Researcher: What is the target, and where does the binder sit on it?

Modeller: It is an anti-sigma factor antagonist from Fusobacteriia, possibly a single domain of that protein. The site is mostly helical, with hydrophobic side chains alongside polar residues and loops. Every verdict on binding here is a prediction, drawn from scoring a modelled structure, and neither structures nor outcomes are measured.

Researcher: The target sequence is: MKVSYSEDKKKKVTIVKIDGEVDVYTSISLKKELNKLLEDNKNRLLINLEKVSYMDSSGLGVLVAMLKKSRKEKGNLKITNLTESIRKIFELTRLNKFFEIFNTEAEGLKSFD

The starting binder, a nanobody, is: QVQLQESGGGLVQAGGSLRLSCAASGTFFRVIFQGWYRQAPGKERELVAGIIDIWIPLYADSVKGRFTISRDNAKNTVYLQMNSLKPEDTAVYYCAVTILKNVRRWGFKAYWGQGTQVTVSS

Co-folded model of the target and the binder:
């Protein structure tokens, strides 16, 4: 699993692109990386899942934990570019109503004021 | 096959408390999400509270600070403690379990309880 970063400095949004599977092992690393962003006061997060075709409960748990933490610090965590398989999990659980989800990074960036 | 049985609903005055229980039985593996949902007349069923990875709770904004979800793994039972109830909490409450049905194809299936009525009078 690879994680890459970019920033929109005007909106103070950190874009996080995840490439690979998010499972019990890789979710540990992902949690560490996202926590470091929050420790650095990067609490406006846009997570691009375009290259994620598998996610288990550990991956979903990291996303929920980071959403809660970012909101507690007066930020937010938003999601873009769901693959079909990941979208089905969100729809079946109704987690798609819990996260703000966008088709593209551009749409997701627009949603941050 | 998975079977879910809700209990603990009923009529309560505003400000009161109820505890819902959801006992799971049957054969299921690779649980990815367990949740409590509610549906008021004429509205969509909405997620109220859930547990991811057996420990990570989440709550809808409308119930944060008032509701607590928990799990007893030994009894295979999920609970929803509902405090400071309001008339707008009136709904049929359903528990559900989402499992990974087909590991090789990433198929998912949700199993639902029959629902339990919660009525909060003013």
């Amino acid at each position: 699993m690879k994680v890459s970063y970019s920033e929109d400095k005007k909106k103070k949004v950190t874009i996080v692109k995840i490439d690979g599977e998010v499972d019990v092992y890789t979710s540990i690393s992902l949690k560490k990386e996202l926590n470091k962003l929050l420790e650095d006061n990067k609490n406006r997060l846009l997570i691009n899942l375009e290259k994620v075709s598998y996610m288990d409960s550990s991956g979903l748990g990291v996303l929920v934990a980071m959403l809660k933490k970012s909101r507690k610090e007066k930020g937010n965590l938003k999601i873009t570019n769901l693959t079909e398989s990941i979208r089905k999990i969100f729809e079946l659980t109704r987690l798609n109503k819990f996260f703000e989800i966008f088709n593209t990074e551009a749409e997701g960036l627009k949603s941050f004021d | 096959q998975v079977q879910l049985q809700e209990s603990g609903g009923g009529l309560v005055q505003a400000g009161g408390s109820l505890r819902l229980s959801c006992a799971a039985s049957g054969t299921f593996f690779r649980v990815i999400f367990q949740g409590w949902y509610r549906q008021a007349p004429g509205k969509e069923r909405e997620l109220v509270a859930g547990i991811i990875d057996i420990w990570i709770p989440l709550y809808a904004d409308s119930v944060k600070g008032r509701f607590t979800i928990s799990r007893d793994n030994a009894k295979n039972t999920v609970y929803l403690q509902m405090n400071s109830l309001k008339p707008e909490d009136t709904a049929v409450y359903y528990c559900a379990v989402t499992i990974l049905k087909n590991v090789r194809r990433w198929g998912f299936k949700a199993y639902w309880g029959q629902g339990t009525q919660v009525t909060v009078s003013s």

Numbering runs sequentially along each chain, not by an antibody scheme. What happens with valine in place of Tyr59, in the nanobody's CDR2?

Modeller: Tyr59 only grazes the target's Phe98. The candidate scores far below the starting design, which remains the running best. It has no reliable binding pose. So slight a contact does not explain the loss; the tyrosine may instead support the nanobody's own structure.

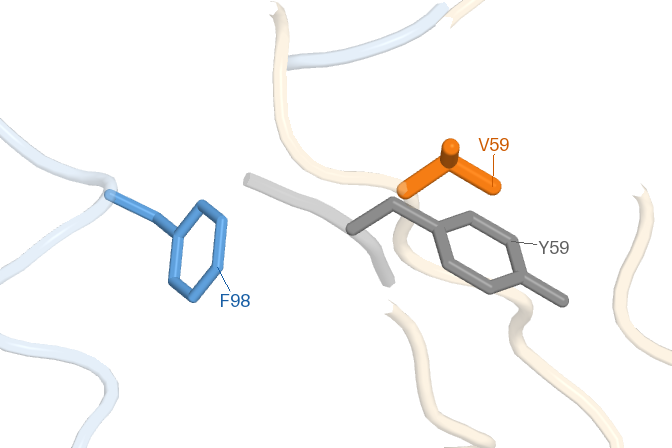
Valine (orange) in place of Tyr59 (gray), with the target's Phe98 in blue. These views use one predicted model apiece and draw its polar contacts as dashes; some don't hold up in repeat predictions, and the text doesn't count them.

Researcher: And tryptophan in place of Phe33, in CDR1?

Modeller: Phe33 rests against the target's Thr93 and Leu95. The mutation is predicted to destabilize the complex and is not kept. The pose becomes uncertain, perhaps because the larger indole does not fit the space a phenyl ring fills.

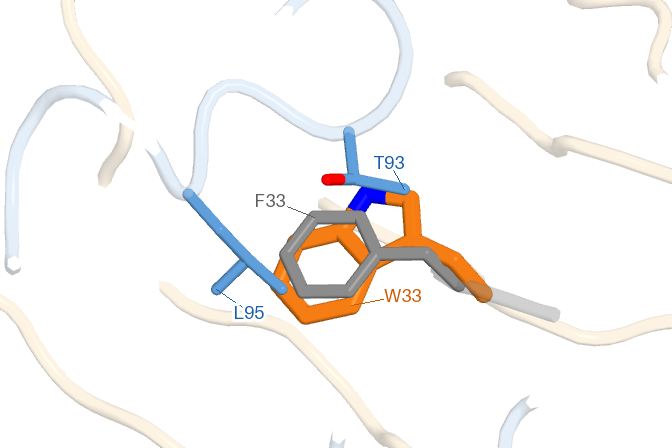
Tryptophan in place of Phe33, with the target's Thr93 and Leu95.

Researcher: What about tyrosine in place of Ile52, in CDR2?

Modeller: Ile52 nestles among the target's Ser57, Leu60, Gly61, Val64 and Leu95. This is a large predicted loss, so isoleucine stays. No dependable pose emerges. Glycine leaves a shallow hollow on a helix, and the one here plausibly suits a compact side chain better than a long phenol.

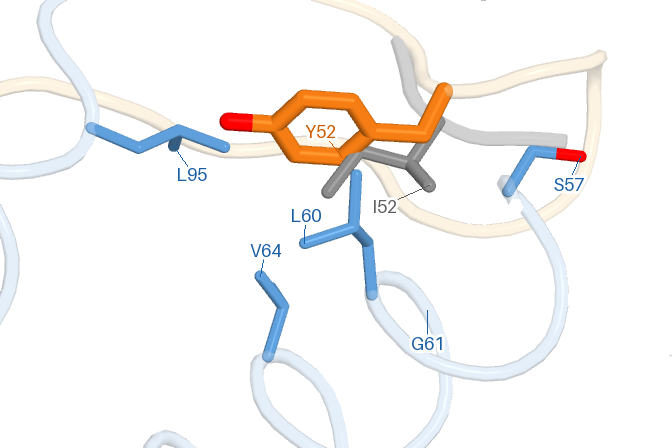
Tyrosine in place of Ile52, overlaid on the earlier pose, with the target's Ser57, Leu60, Gly61, Val64 and Leu95.

Researcher: How does proline in place of Tyr59 fare?

Modeller: It replaces the ring that brushes the target's Phe98. The candidate is far inferior by the score and is dropped. Its placement on the target is unresolved. Proline restricts the backbone, but valine also scores poorly, so losing the tyrosine is the likelier common cause.

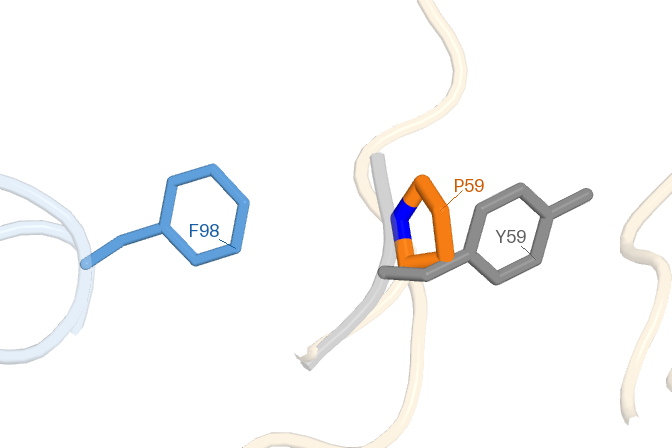
Proline in place of Tyr59, overlaid on the earlier pose, with the target's Phe98.

Researcher: And arginine in place of Tyr59?

Modeller: The same light touch on the target's Phe98 is at stake. Arginine is expected to reduce affinity sharply, and the starting design stands. Again there is no trustworthy pose. With branched, cyclic and charged replacements faring alike, a structural role for tyrosine seems plausible, though the contacts cannot show it.

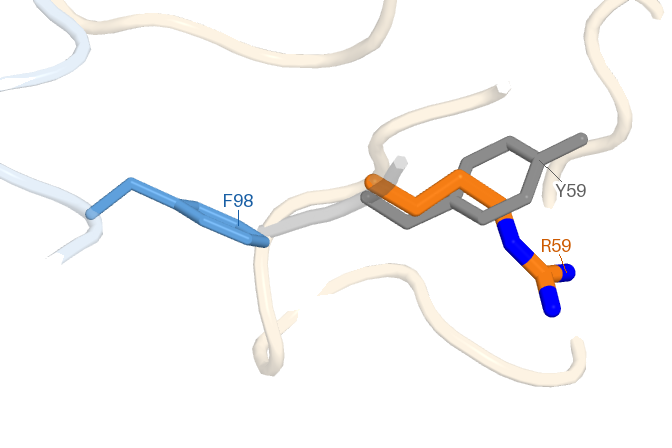
Arginine in place of Tyr59, overlaid on the earlier pose, with the target's Phe98.

Researcher: What does leucine in place of Ile52 do?

Modeller: Isoleucine meets the target's Ser57, Leu60, Gly61, Val64 and Leu95. Its isomer scores far below the running best and is set aside. The pose is uncertain. Size and hydrophobicity hardly change, which suggests that shape matters: isoleucine branches next to the backbone, while leucine and tyrosine do not.

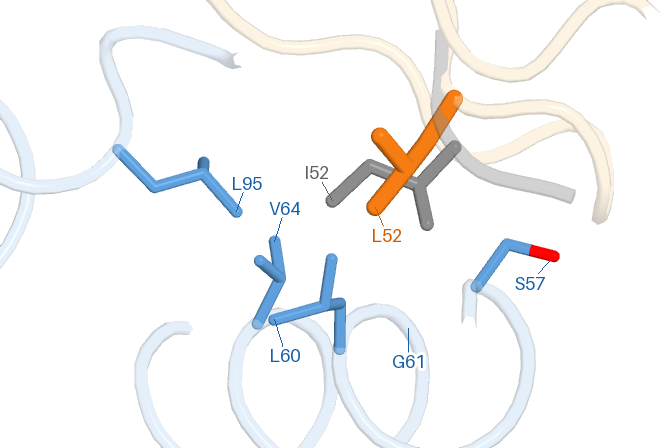
Leucine in place of Ile52, with the target's Ser57, Leu60, Gly61, Val64 and Leu95.

Researcher: In CDR3, what about alanine in place of Phe108?

Modeller: Phe108 lies against the target's Ile89. The mutation is a predicted gain and becomes the running best. Alanine only skims the target's Lys88, Ile89 and Leu92. Elsewhere, the binder's Ile32 now meets target Leu60 and Ile89, and the binder's Leu100 meets target Asp56. Removing the ring may let neighbouring parts of the loops settle closer.

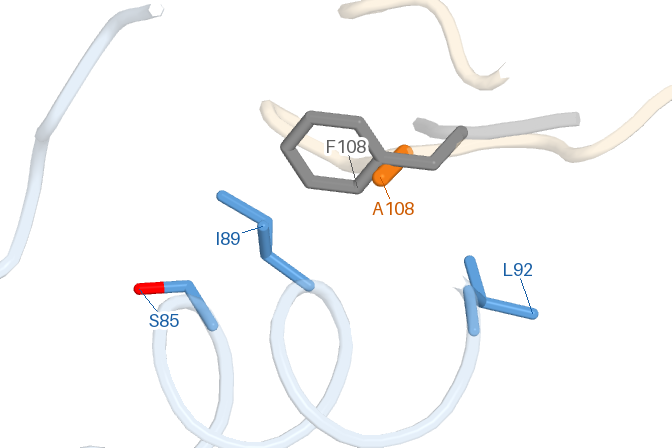
Alanine in place of Phe108, with the target's Ser85, Ile89 and Leu92.

Researcher: On that background, glutamine in place of Trp106?

Modeller: Trp106, also in CDR3, leans on the target's Tyr54. The candidate is superior by the score, so Gln106 is carried forward with Ala108. Glutamine holds no consistent target contact in this model, and the binder's Ile52 loses its contact with target Ser57. The contacts do not explain the gain; possibly the loop sits more easily with less bulk.

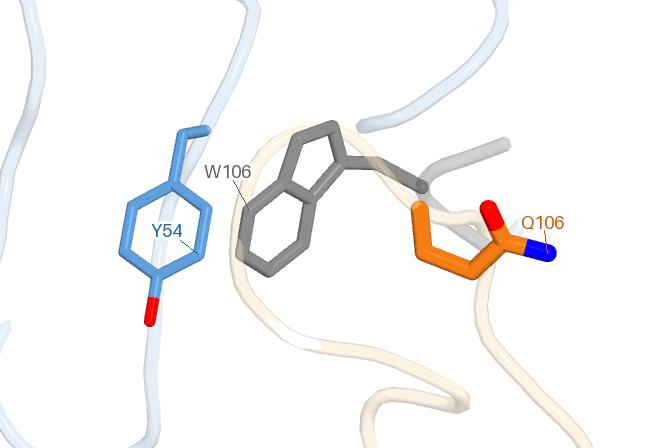
Glutamine in place of Trp106, with the target's Tyr54.

Researcher: What comes of aspartate in place of Thr98?

Modeller: This CDR3 threonine sits against the target's Thr93. Aspartate is predicted to destabilize the complex greatly and is rejected. No reliable pose remains. Threonine's methyl group and branched shape may provide a close fit that aspartate cannot, and burying a charge could add a cost.

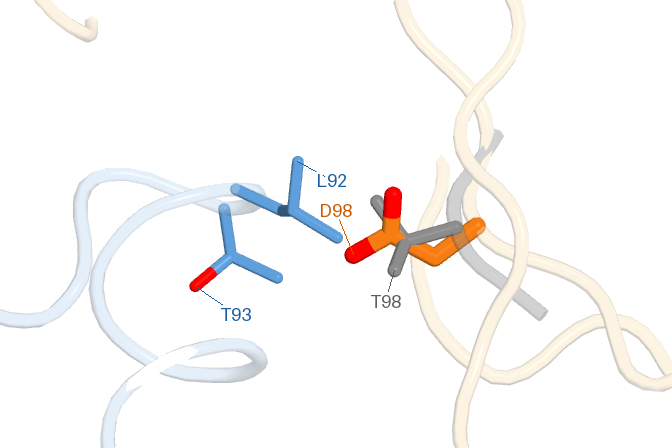
Aspartate in place of Thr98, overlaid on the earlier pose, with the target's Leu92 and Thr93.

Researcher: And asparagine in place of Asp53, in CDR2?

Modeller: Asp53 lightly touches the target's Ser57 and Ser58. The candidate scores about level with the running best, which is unchanged. Asparagine lies more closely against target Ser57, but the charge seems to matter little beside these neutral serines.

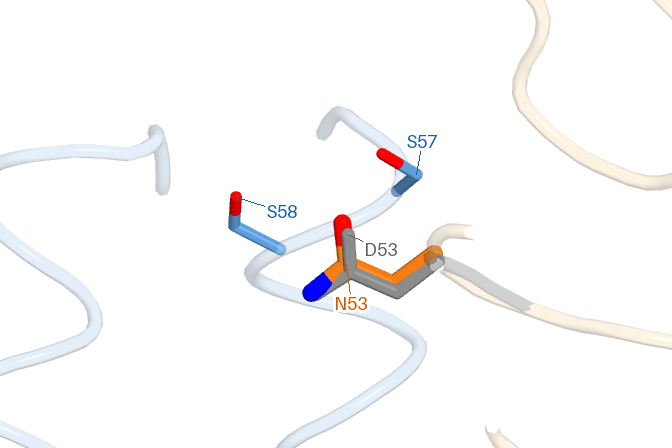
Asparagine in place of Asp53, with the target's Ser57 and Ser58.

Researcher: What about asparagine in place of Thr98?

Modeller: The threonine's partner is still the target's Thr93. The result is a large predicted loss, so threonine is retained. The binder cannot be placed with confidence. Since asparagine is neutral, charge alone cannot account for both results here; the missing methyl and altered shape could.

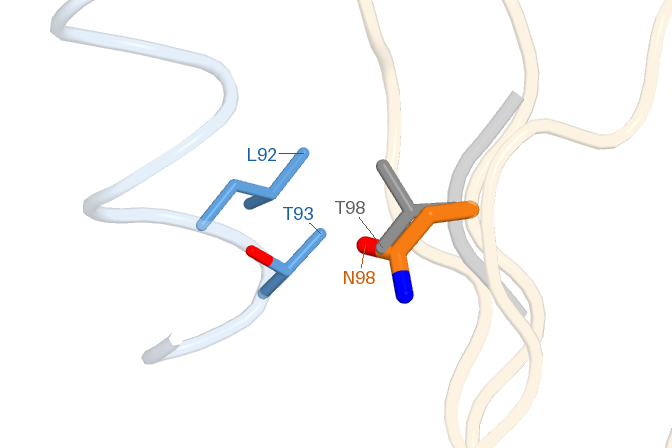
Asparagine in place of Thr98, with the target's Leu92 and Thr93.

Researcher: How about threonine in place of Pro57, in CDR2?

Modeller: Pro57 hydrogen-bonds through its backbone to the target's Lys68. Threonine is expected to enhance affinity and joins Ala108 and Gln106 in the running best. The backbone bond persists, and the binder's Ile52 picks up contacts with target Ser57 and Gly61. Releasing proline's constraint may help CDR2 seat against that helix.

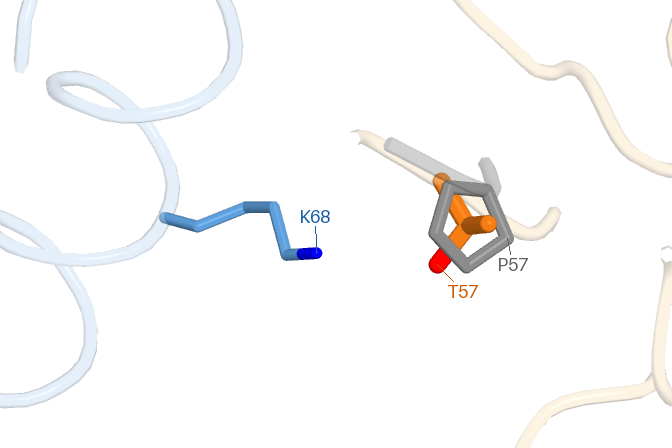
Threonine in place of Pro57, with the target's Lys68.

Researcher: What does valine in place of Ala110 give?

Modeller: Ala110, in CDR3, now only brushes the target's Leu92. There is essentially no predicted change, and alanine stays. Valine makes the same faint contact, so its extra carbons probably bury little surface.

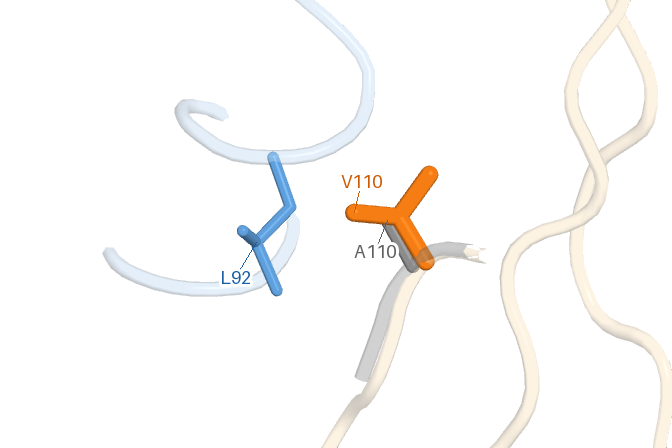
Valine in place of Ala110, with the target's Leu92.

Researcher: With the binder's Thr57 present, what about asparagine in place of Asp53?

Modeller: Asp53 now hydrogen-bonds to the target's Ser57. The candidate is comparable by the score and is not adopted. Asparagine keeps the bond, presumably because either an amide or a carboxylate can partner a serine.

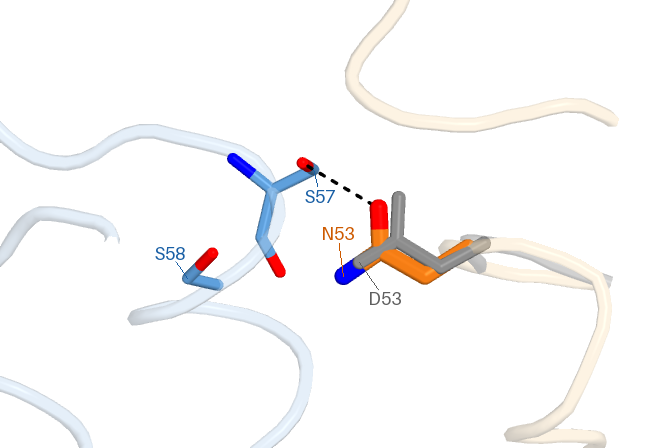
Asparagine in place of Asp53, beside the target's Ser57 and Ser58.

Researcher: And isoleucine in place of Val103, in CDR3?

Modeller: Val103 just reaches the target's Tyr54. Predicted affinity is about the same, so the running best holds. Isoleucine touches that ring just as lightly, and a contact that the binder's Gln106 makes with target Ile89 in the running best disappears. The position appears too peripheral for an added carbon to count.

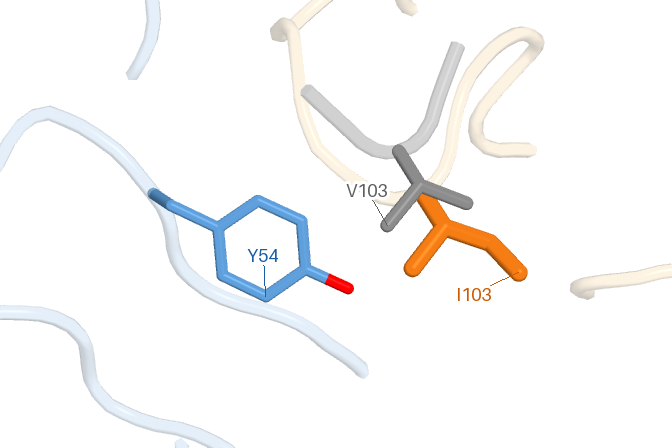
Isoleucine in place of Val103, with the target's Tyr54.

Researcher: What happens with histidine in place of Ala110?

Modeller: Alanine has its glancing contact with the target's Leu92. Histidine scores roughly even with it and is not carried forward. It presses against target Leu92 and hydrogen-bonds to that residue's backbone. The cost of stripping water from the polar groups may cancel the benefit.

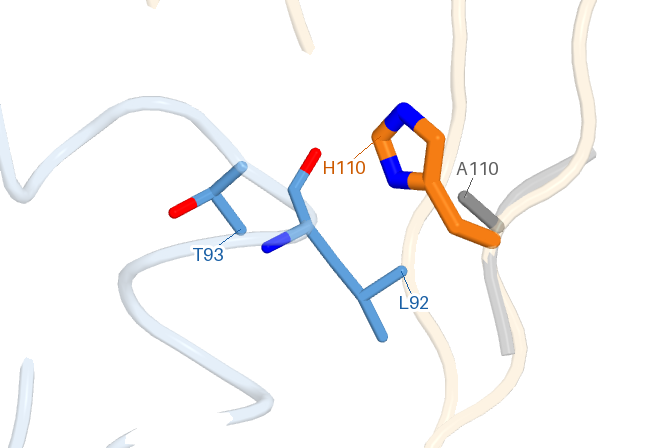
Histidine in place of Ala110, with the target's Leu92 and Thr93.

Researcher: What about phenylalanine in place of Leu58, in CDR2?

Modeller: Leu58 fits against the target's Val64, Leu95 and Phe98. The candidate is far inferior by the score, so leucine remains. Phenylalanine meets the same residues, so the contacts alone give no explanation. A rigid, flat ring may fit this hydrophobic patch less comfortably.

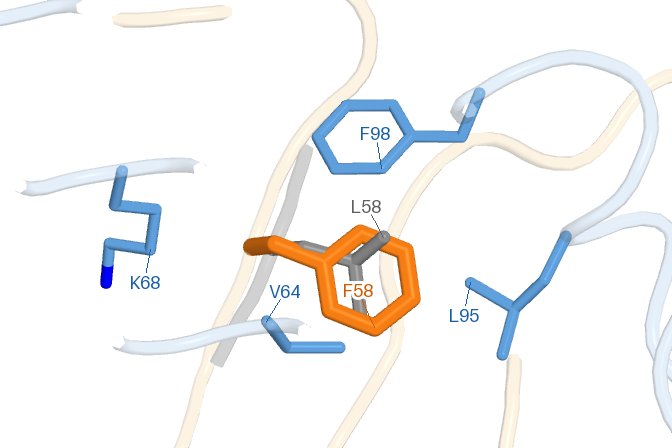
Phenylalanine in place of Leu58, with the target's Val64, Lys68, Leu95 and Phe98.

Researcher: And arginine in place of Lys109, in CDR3?

Modeller: Lys109 grazes the target's Leu92. The mutation is predicted to leave the complex about as stable, and lysine is kept. Arginine retains both the charge and the marginal contact, so the interface probably sees little difference.

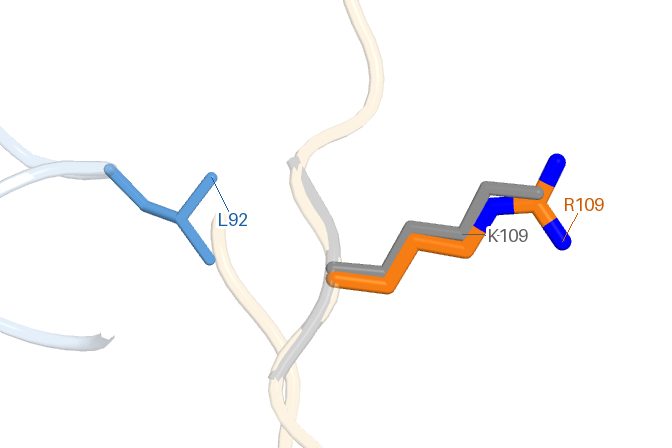
Arginine in place of Lys109, with the target's Leu92.

Researcher: Which design is best overall?

Modeller: The one with threonine in place of Pro57, glutamine in place of Trp106 and alanine in place of Phe108. It scores far above the start, and its interface is predicted with confidence.

Its sequence is: QVQLQESGGGLVQAGGSLRLSCAASGTFFRVIFQGWYRQAPGKERELVAGIIDIWITLYADSVKGRFTISRDNAKNTVYLQMNSLKPEDTAVYYCAVTILKNVRRQGAKAYWGQGTQVTVSS

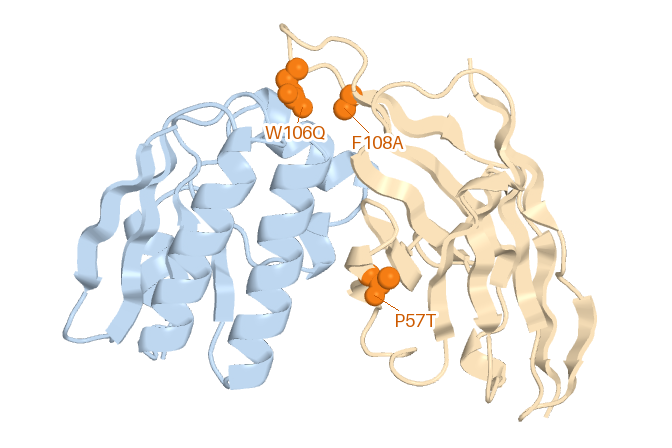
The final complex, with the target pale blue, the binder pale orange and the side chains that differ from the start as orange spheres.

Researcher: So what does this target want from a binder?

Modeller: The predictions favor a closely fitted, largely hydrophobic core. The binder's Ile52 lies on the target helix around Gly61, its Leu58 on target Val64, Leu95 and Phe98, and its Phe33 and Thr98 against target Thr93. The favored side chains are aliphatic at 52 and 58, a phenyl ring at 33, and small and branched at 98. The framework's Tyr37 and Leu47 meet the target around Arg94, though no candidate tests them.

Around that core, the predictions favor polar contacts and less bulky or constrained loops. Binder position 53 takes aspartate or asparagine to bond with target Ser57, and threonine at 57 keeps the backbone bond to target Lys68. Alanine at 108 and glutamine at 106 are preferred to the original aromatics. In the final model, that glutamine touches the target's Tyr54, Ser85 and Ile89 and bonds to the backbone of its Met55.

The predictions argue against larger aromatics at binder positions 33, 52 and 58, even leucine at 52, aspartate or asparagine at 98, and replacing Tyr59 merely because it makes little contact. The larger side chains tried at 103, 109 and 110 bring no predicted gain, even when one adds a hydrogen bond.